# Shaping a minibinder for a nucleotidyltransferase domain protein

The target is a polymerase beta nucleotidyltransferase domain-containing protein from Candidatus Viridilinea mediisalina, possibly just one domain of it. Its site is a largely helical surface mixing hydrophobic and charged side chains.

Target sequence: MSVNCLMLSRTNGVMTSSRQHPMLPNDPLVALLARTCGALPFLHAALLFGSAARAALQAASDLDLALLFAEHAIPSPMDRIELQAALSQNAGREVDLIILNQASPILAFQAVKKGLLIACPDRRAYAGFVVQLISQYADFKHVRQPIEAAVLARRVYA

Starting minibinder, 86 residues: PSPEERWEAEDAVKKAELRALWREVAPLFGRVLRENPERGDELEAEVSRAAQAFVEVVDNPVPLEEHDRLIAQRKSIIAKLREALA

Predicted starting complex, target first:
């Protein structure tokens, strides 16, 4: 049964890239990170993201890794540091770790919309997270708008 | 007000309703996934399509008729989610 992630519509298969050198699902680094993340206790999902990684995975570019944990298993600051170091050692390159449970809506939305879902041990928890994230994202975008309908209704127009 | 100003005011009101409805959808869907996971799995595709459509409306202007369609769609989804929890 196919995975129907909220941000991965069923338009044309999983990850049909065209012109870029995207991180492919079969890339040895992706496979390694998927295994490492999939073994983490209480992980719901892991995504690789970041524009440098998507455009050119060639240099000493850092990898951005976003992790979603069960609410009761969110890493402490010290556990996060240790996990980031272990992931960097396993990957052989610097990994910048973002904990989706605590990330800003903008950063979390970037990771979900533009990232590669490399492990998803709890698909239902991930789907629930994404739906809630979209609510937070929509509210954030509204706050940036200068005028609400009530404010517009009070404006005097010639 | 100008036609453009009237359109912008209507657009803002409908977007506020869409946000309000999504604030209902999100926690209901989360509950259904936990409490009635078989039904949650059946509804996931419909909720996923509505989520994608909402992102499009948040990021881009769309015709007012499209807002009305999305409002109706979300009310339908909310009803299904509530039924799944009853």
């Amino acid at each position: 049964m196919s995975v129907n992630c909220l941000m991965l519509s069923r338009t044309n298969g999983v990850m049909t890239s065209s012109r870029q050198h995207p991180m492919l699902p079969n890339d040895p680094l992706v496979a390694l990170l998927a295994r490492t993340c999939g073994a983490l206790p209480f992980l719901h999902a892991a995504l690789l993201f970041g524009s440098a990684a998507r455009a050119a995975l060639q240099a000493a570019s850092d990898l951005d890794l976003a992790l979603l944990f069960a609410e009761h298993a969110i890493p402490s600051p010290m556990d996060r540091i240790e996990l980031q170091a272990a992931l960097s050692q396993n990957a052989g390159r610097e990994v910048d770790l973002i904990i989706l449970n605590q990330a800003s809506p903008i950063l979390a939305f970037q990771a979900v919309k533009k990232g590669l879902l490399i492990a998803c041990p709890d698909r239902r928890a991930y789907a629930g997270f994404v739906v809630q994230l979209i609510s937070q994202y929509a509210d954030f975008k509204h706050v940036r708008q200068p005028i609400e309908a009530a404010v517009l209704a009070r404006r005097v127009y010639a | 007000p100008s036609p453009e100003e009237r359109w912008e005011a209507e657009d803002a009101v409908k977007k506020a309703e869409l946000r309000a409805l999504w604030r209902e959808v999100a926690p209901l869907f989360g509950r259904v996934l936990r409490e009635n996971p078989e039904r949650g799995d059946e509804l996931e595709a419909e909720v996923s399509r509505a989520a994608q459509a909402f992102v499009e409306v948040v990021d881009n202007p769309v015709p007012l008729e499209e807002h009305d369609r999305l409002i109706a769609q979300r009310k339908s989804i909310i009803a299904k989610l509530r039924e799944a929890l009853a």

All structures here are computed models, and every binding outcome is a prediction drawn from them, not a measurement. In each round, a script makes several replacements in the best design so far, called the template.

## Round 1

What happens with E5L and V13A in the binder's first helix, plus E44R and F54L in its second? Predicted affinity decreases sharply.

In the template, E44 forms a salt bridge with target R123, and F54 rests against target I134 and A138; the other two make no lasting contact. An arginine at 44 might repel R123, but the variant cannot be placed reliably, so the cause is uncertain.

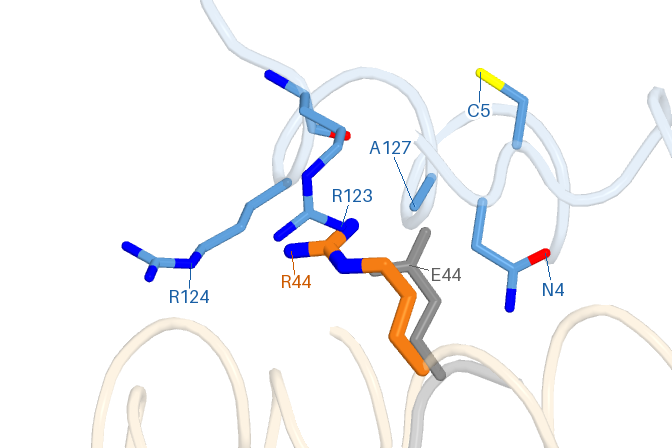
E44R, overlaid on the template's pose near target R123 and R124, with the old side chain gray, the new orange and the target's residues blue. Dashes in these pictures mark polar contacts in a single prediction; the text counts only contacts that most of the models share.

## Round 2

Suppose F54L comes with R19N and S48T instead? The variant scores below the template.

Binder R19, in helix 1, lies against target A138 and hydrogen bonds to target H142; the shorter asparagine only grazes them. T48 nearly loses target L6, and L54 keeps target A138 but releases I134. Lost reach may outweigh the hydrophobic contacts gained elsewhere as the binder shifts.

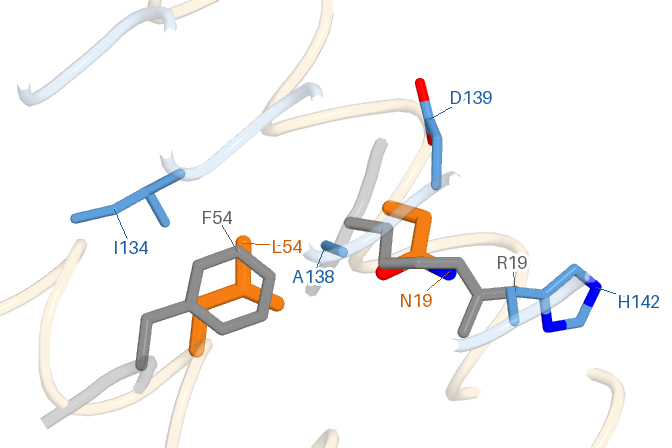
R19N and F54L beside target I134, A138 and H142.

## Round 3

How do R23A, D41E and A45G fare? This design is expected to be a much weaker binder.

Alanine removes the salt bridge from binder R23 to target D139, whereas E41 preserves the bridges to target R123 and R124. Position 45 has no stable partner, but glycine could loosen helix 2. Either the lost charge pair or the added flexibility could be responsible.

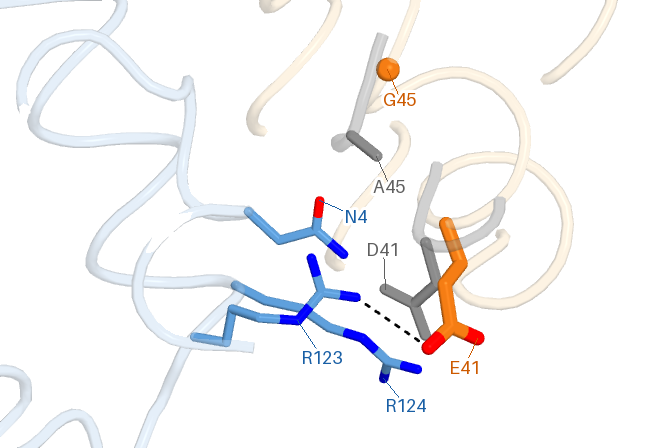
D41E and A45G near target R123 and R124.

## Round 4

What do G30R, E44D and Q52D do? Together they are predicted to boost binding, and all three enter the template.

R30 reaches from helix 1 to target G128, whose lack of a side chain leaves room. As the pose shifts, D44 trades the bridge to target R123 for hydrogen bonds with target S17, S18 and the backbone of target R19, all suitable donors for a carboxylate. D52 only skims target G13 to M15. No replacement can take sole credit.

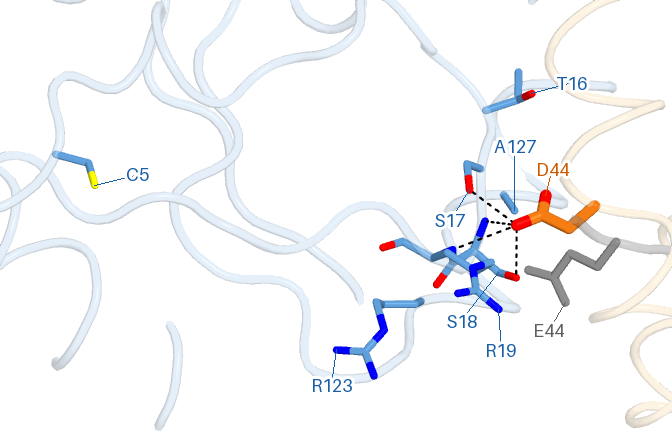
E44D among target S17, S18, R19 and R123.

## Round 5

Where do E4A, E8R and D44N lead? Predicted affinity is essentially unchanged, and the template stays.

Binder positions 4 and 8 remain off the interface. Neutral N44 gives up the aspartate's hydrogen bonds and meets target M7, while binder S48 and D52 find partners near the target's N-terminus. Those hydrogen bonds therefore seem replaceable.

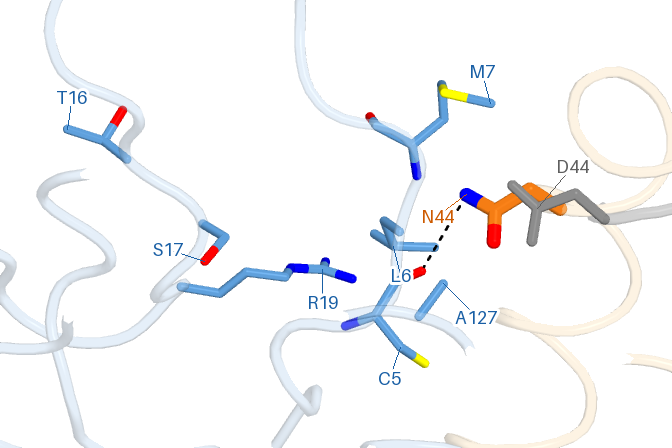
D44N with target M7, S17 and R19.

## Round 6

And if the replacements are E4M, R19I, A26S and F54M? The result is inferior by the score.

Binder I19 still touches target A138 and H142, but its hydrocarbon side chain cannot hydrogen bond. M54 holds target I134 and loses A138, where the aromatic ring spanned both. S26 adds a hydrogen bond to the backbone of target Q132, apparently too little compensation, and M4 stays unengaged.

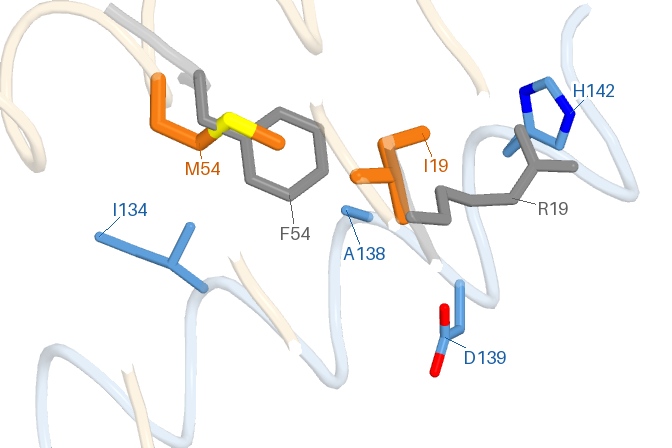
R19I and F54M near target I134, A138 and H142.

## Round 7

What follows from P37Y, S48V and D52L, all in helix 2? They are predicted to diminish binding greatly.

The template's P37 leans on target R124, and its S48 hydrogen bonds to target T16 and S17. Valine has no hydroxyl to offer, tyrosine adds bulk, and leucine removes a peripheral charge. Without a trustworthy model of this complex, these remain only possible causes.

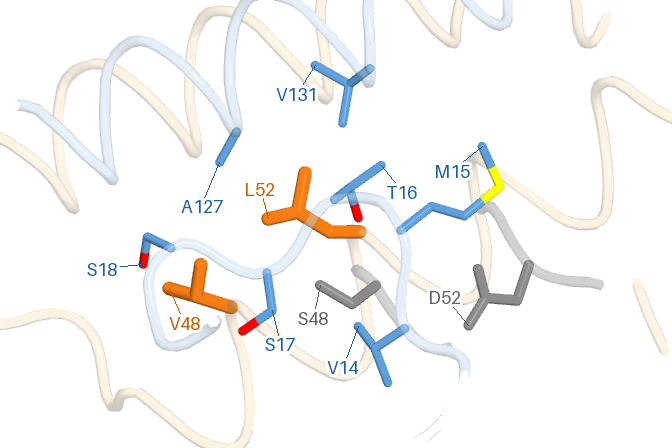
D52L and S48V, overlaid on the template's pose near target M15, T16 and S17.

## Round 8

How about S48T, D52I and F54L, with P61M in a loop? The variant scores far below the template.

T48 loses the serine's hydrogen bonds, I52 merely brushes target R10, and M61 finds no partner. L54 reaches both target I134 and A138 this time, but in the shifted pose binder V58 leaves target Y137 and binder D59 parts from target K113. The cost may be spread along helix 2.

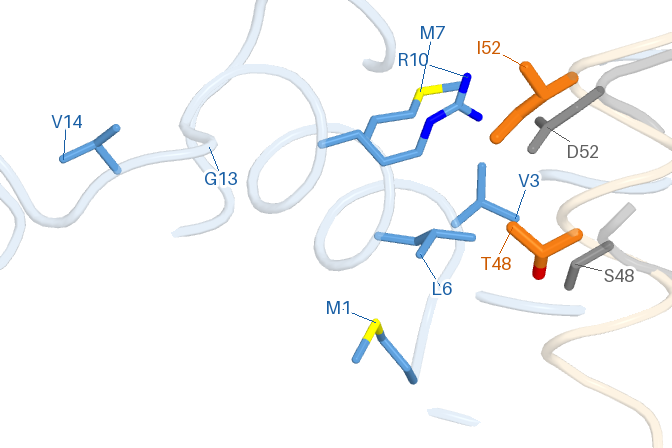
S48T and D52I near target L6, R10 and G13.

## Round 9

What should we expect of R23W, R30K and E65M? Predicted affinity decreases.

W23 lies across target S135, Q136 and D139, exchanging the salt bridge to D139 for a hydrogen bond. K30 still meets target G128, and M65 in helix 3 makes no lasting contact. As in round 3, the result suggests that this target aspartate prefers a positive partner.

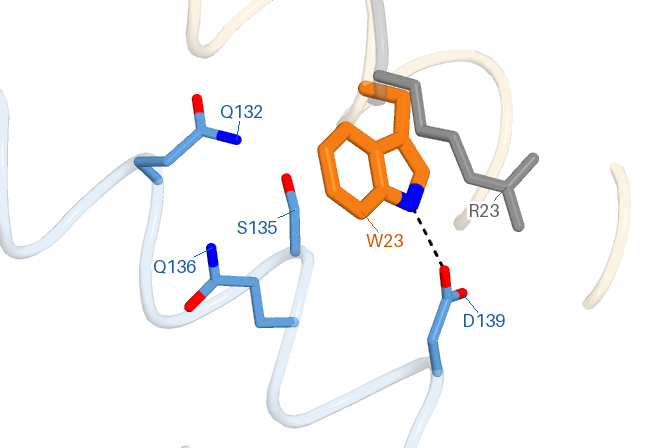
R23W against target S135, Q136 and D139.

## Round 10

What comes of E8N, D41G and P61R? The variant is expected to be a weaker binder.

Of these binder positions, only 41 engages the target. Glycine gives up its salt bridge to target R124 and scarcely reaches target L8. The missing charge, or a more flexible helix 2, plausibly explains the result.

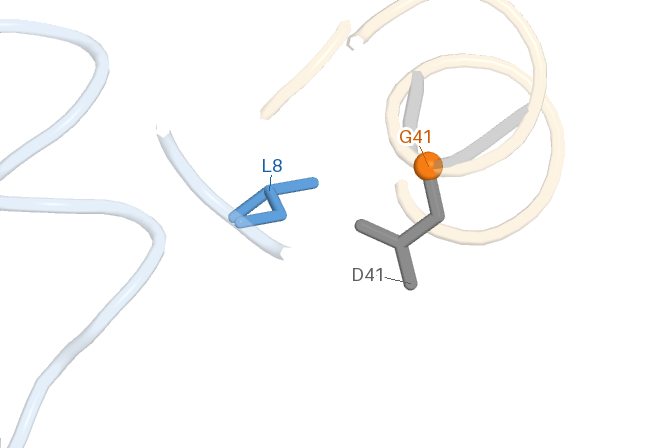
D41G near target L8, with the old binder overlaid on the new pose.

## Round 11

How does the design respond to L33D, D44Q and V47T? It is markedly inferior by the score.

D33 keeps the leucine's contact with target R124 and even adds a salt bridge. Q44 moves from the target's S17 region to M7 and L8, while T47 remains marginal beside target V131. The contacts do not explain so large a drop; making two hydrophobic positions polar may disturb the binder's own packing.

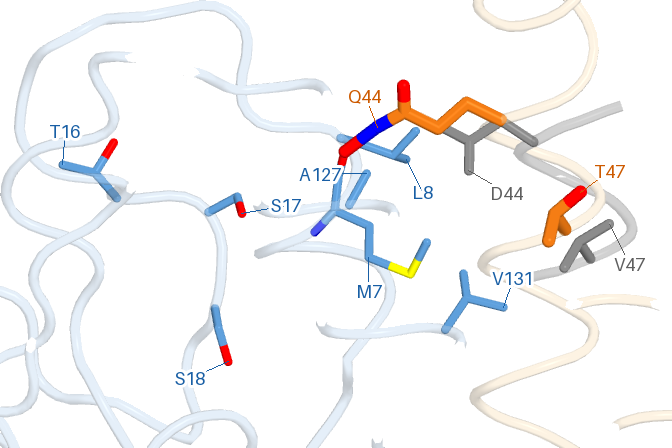
D44Q and V47T with target M7, L8, S17 and V131.

## Round 12

What about E38R, D59E, H67Q and R74M? Predicted affinity increases, and all four are carried into the template.

E59, in helix 2, retains the salt bridge to target K113 and the hydrogen bond to target Y137, and its longer chain now also rests against that tyrosine. This is an appealing explanation, although the other three replacements, which have no steady target partners, could contribute indirectly.

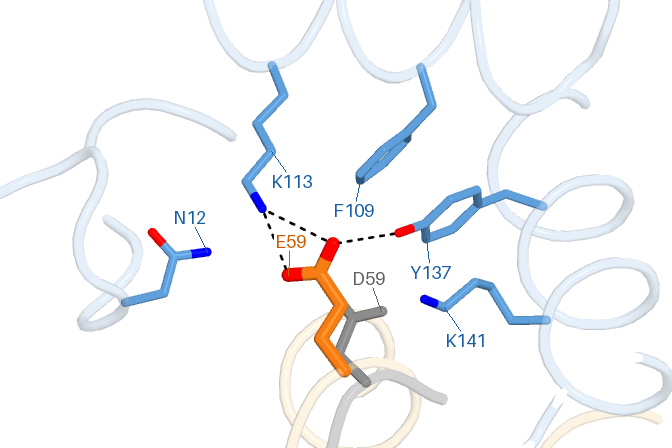
D59E beside target K113 and Y137.

## Round 13

What is the effect of E8R, K15R and A20P, all in helix 1? The variant scores about level with the template, which is retained.

R8 gains contact with target Y157 and R15 grazes target Q145, while binder R19 slips off target A138. P20 has no partner, but proline tends to strain a helix. Gains and costs may cancel.

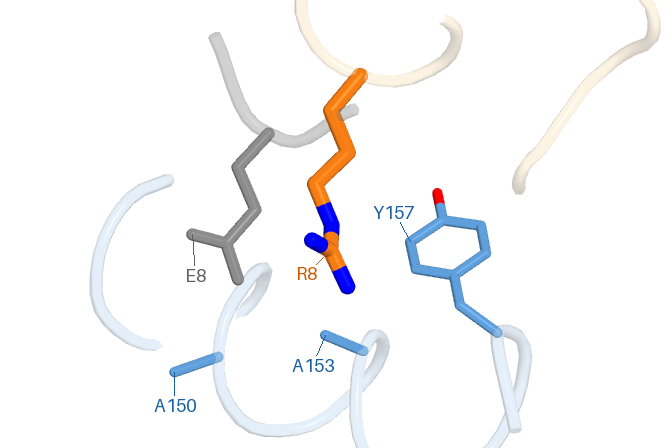
E8R near target A153 and Y157.

## Round 14

How do R19E, F29N, D52E and E59Q compare with the template? They are predicted to diminish binding substantially.

No dependable pose emerges, so we can reason only from the old contacts. R19E reverses the charge facing target H142, F29N removes a ring from target V131, and E59Q neutralizes the partner of target K113. Binder D52 has no stable contact in this template.

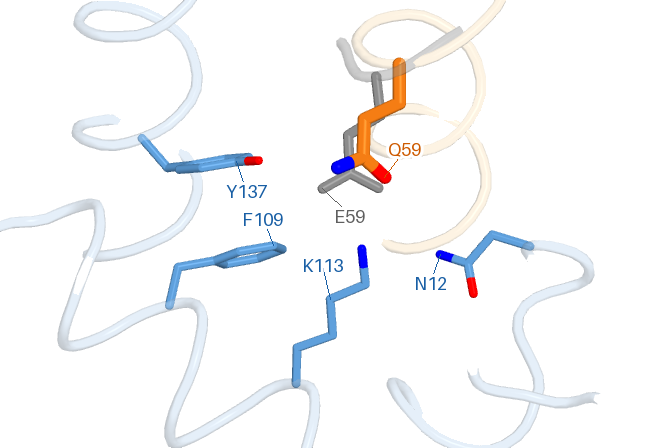
E59Q, overlaid on the template's pose near target K113 and Y137.

## Round 15

What if F29N and E59Q come with the loop replacement P63L? This variant also scores far below the template.

Its placement is again uncertain, so keeping binder R19 is no rescue. Since P63 has no target partner, suspicion falls on losing the ring against target V131 or the charge facing target K113, though an altered loop could matter too.

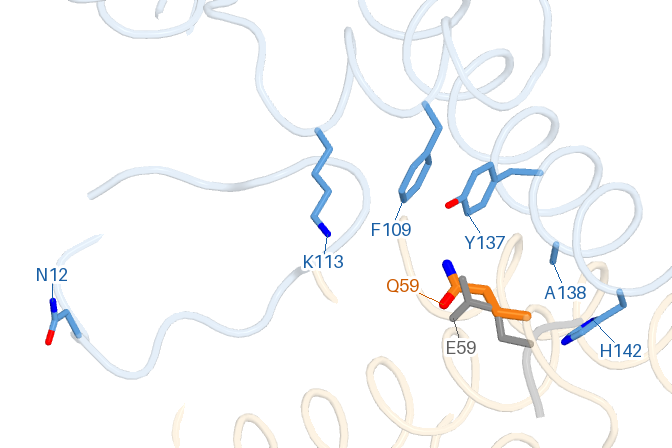
E59Q with target F109, K113 and Y137.

## What this target wants

The best design comes from round 12 and scores far above the start. It carries G30R, E38R, E44D, Q52D, D59E, H67Q and R74M.

Final sequence: PSPEERWEAEDAVKKAELRALWREVAPLFRRVLRENPRRGDELDAEVSRAADAFVEVVENPVPLEEQDRLIAQMKSIIAKLREALA

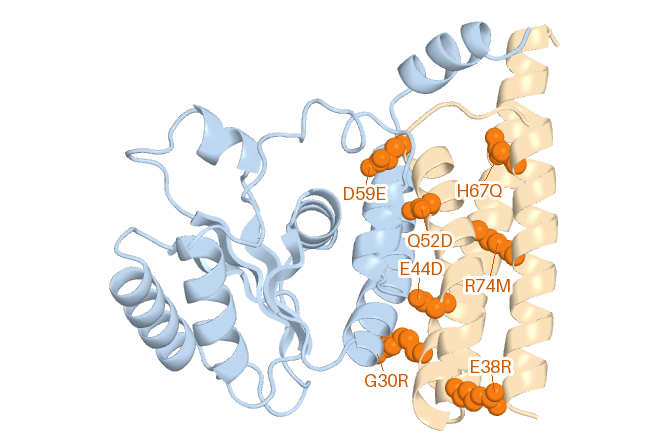
The final complex, with the target pale blue, the binder pale orange and side chains that differ from the start as orange spheres.

The predictions favor a hydrophobic center. Binder W22, A26 and F29 gather on target V131, while F54, V55 and V58 cover target F109, I134, Y137 and A138. Nearby, L33 and P37 meet target R124, and R30 reaches target G128.

Around that center, they favor matched polar partners: binder R19 for target H142, R23 for target D139, D41 for target R124, and E59 for target K113 and Y137. Small polar residues seem to suit binder positions 44 and 48, although their partners vary between models; in the final one, S48 touches target L6 and D44 has no steady contact.

The predictions argue against stripping those paired charges, replacing the rings at binder positions 29 and 54, or putting glycine into helix 2. Because replacements always come in groups, each of these lessons remains an inference.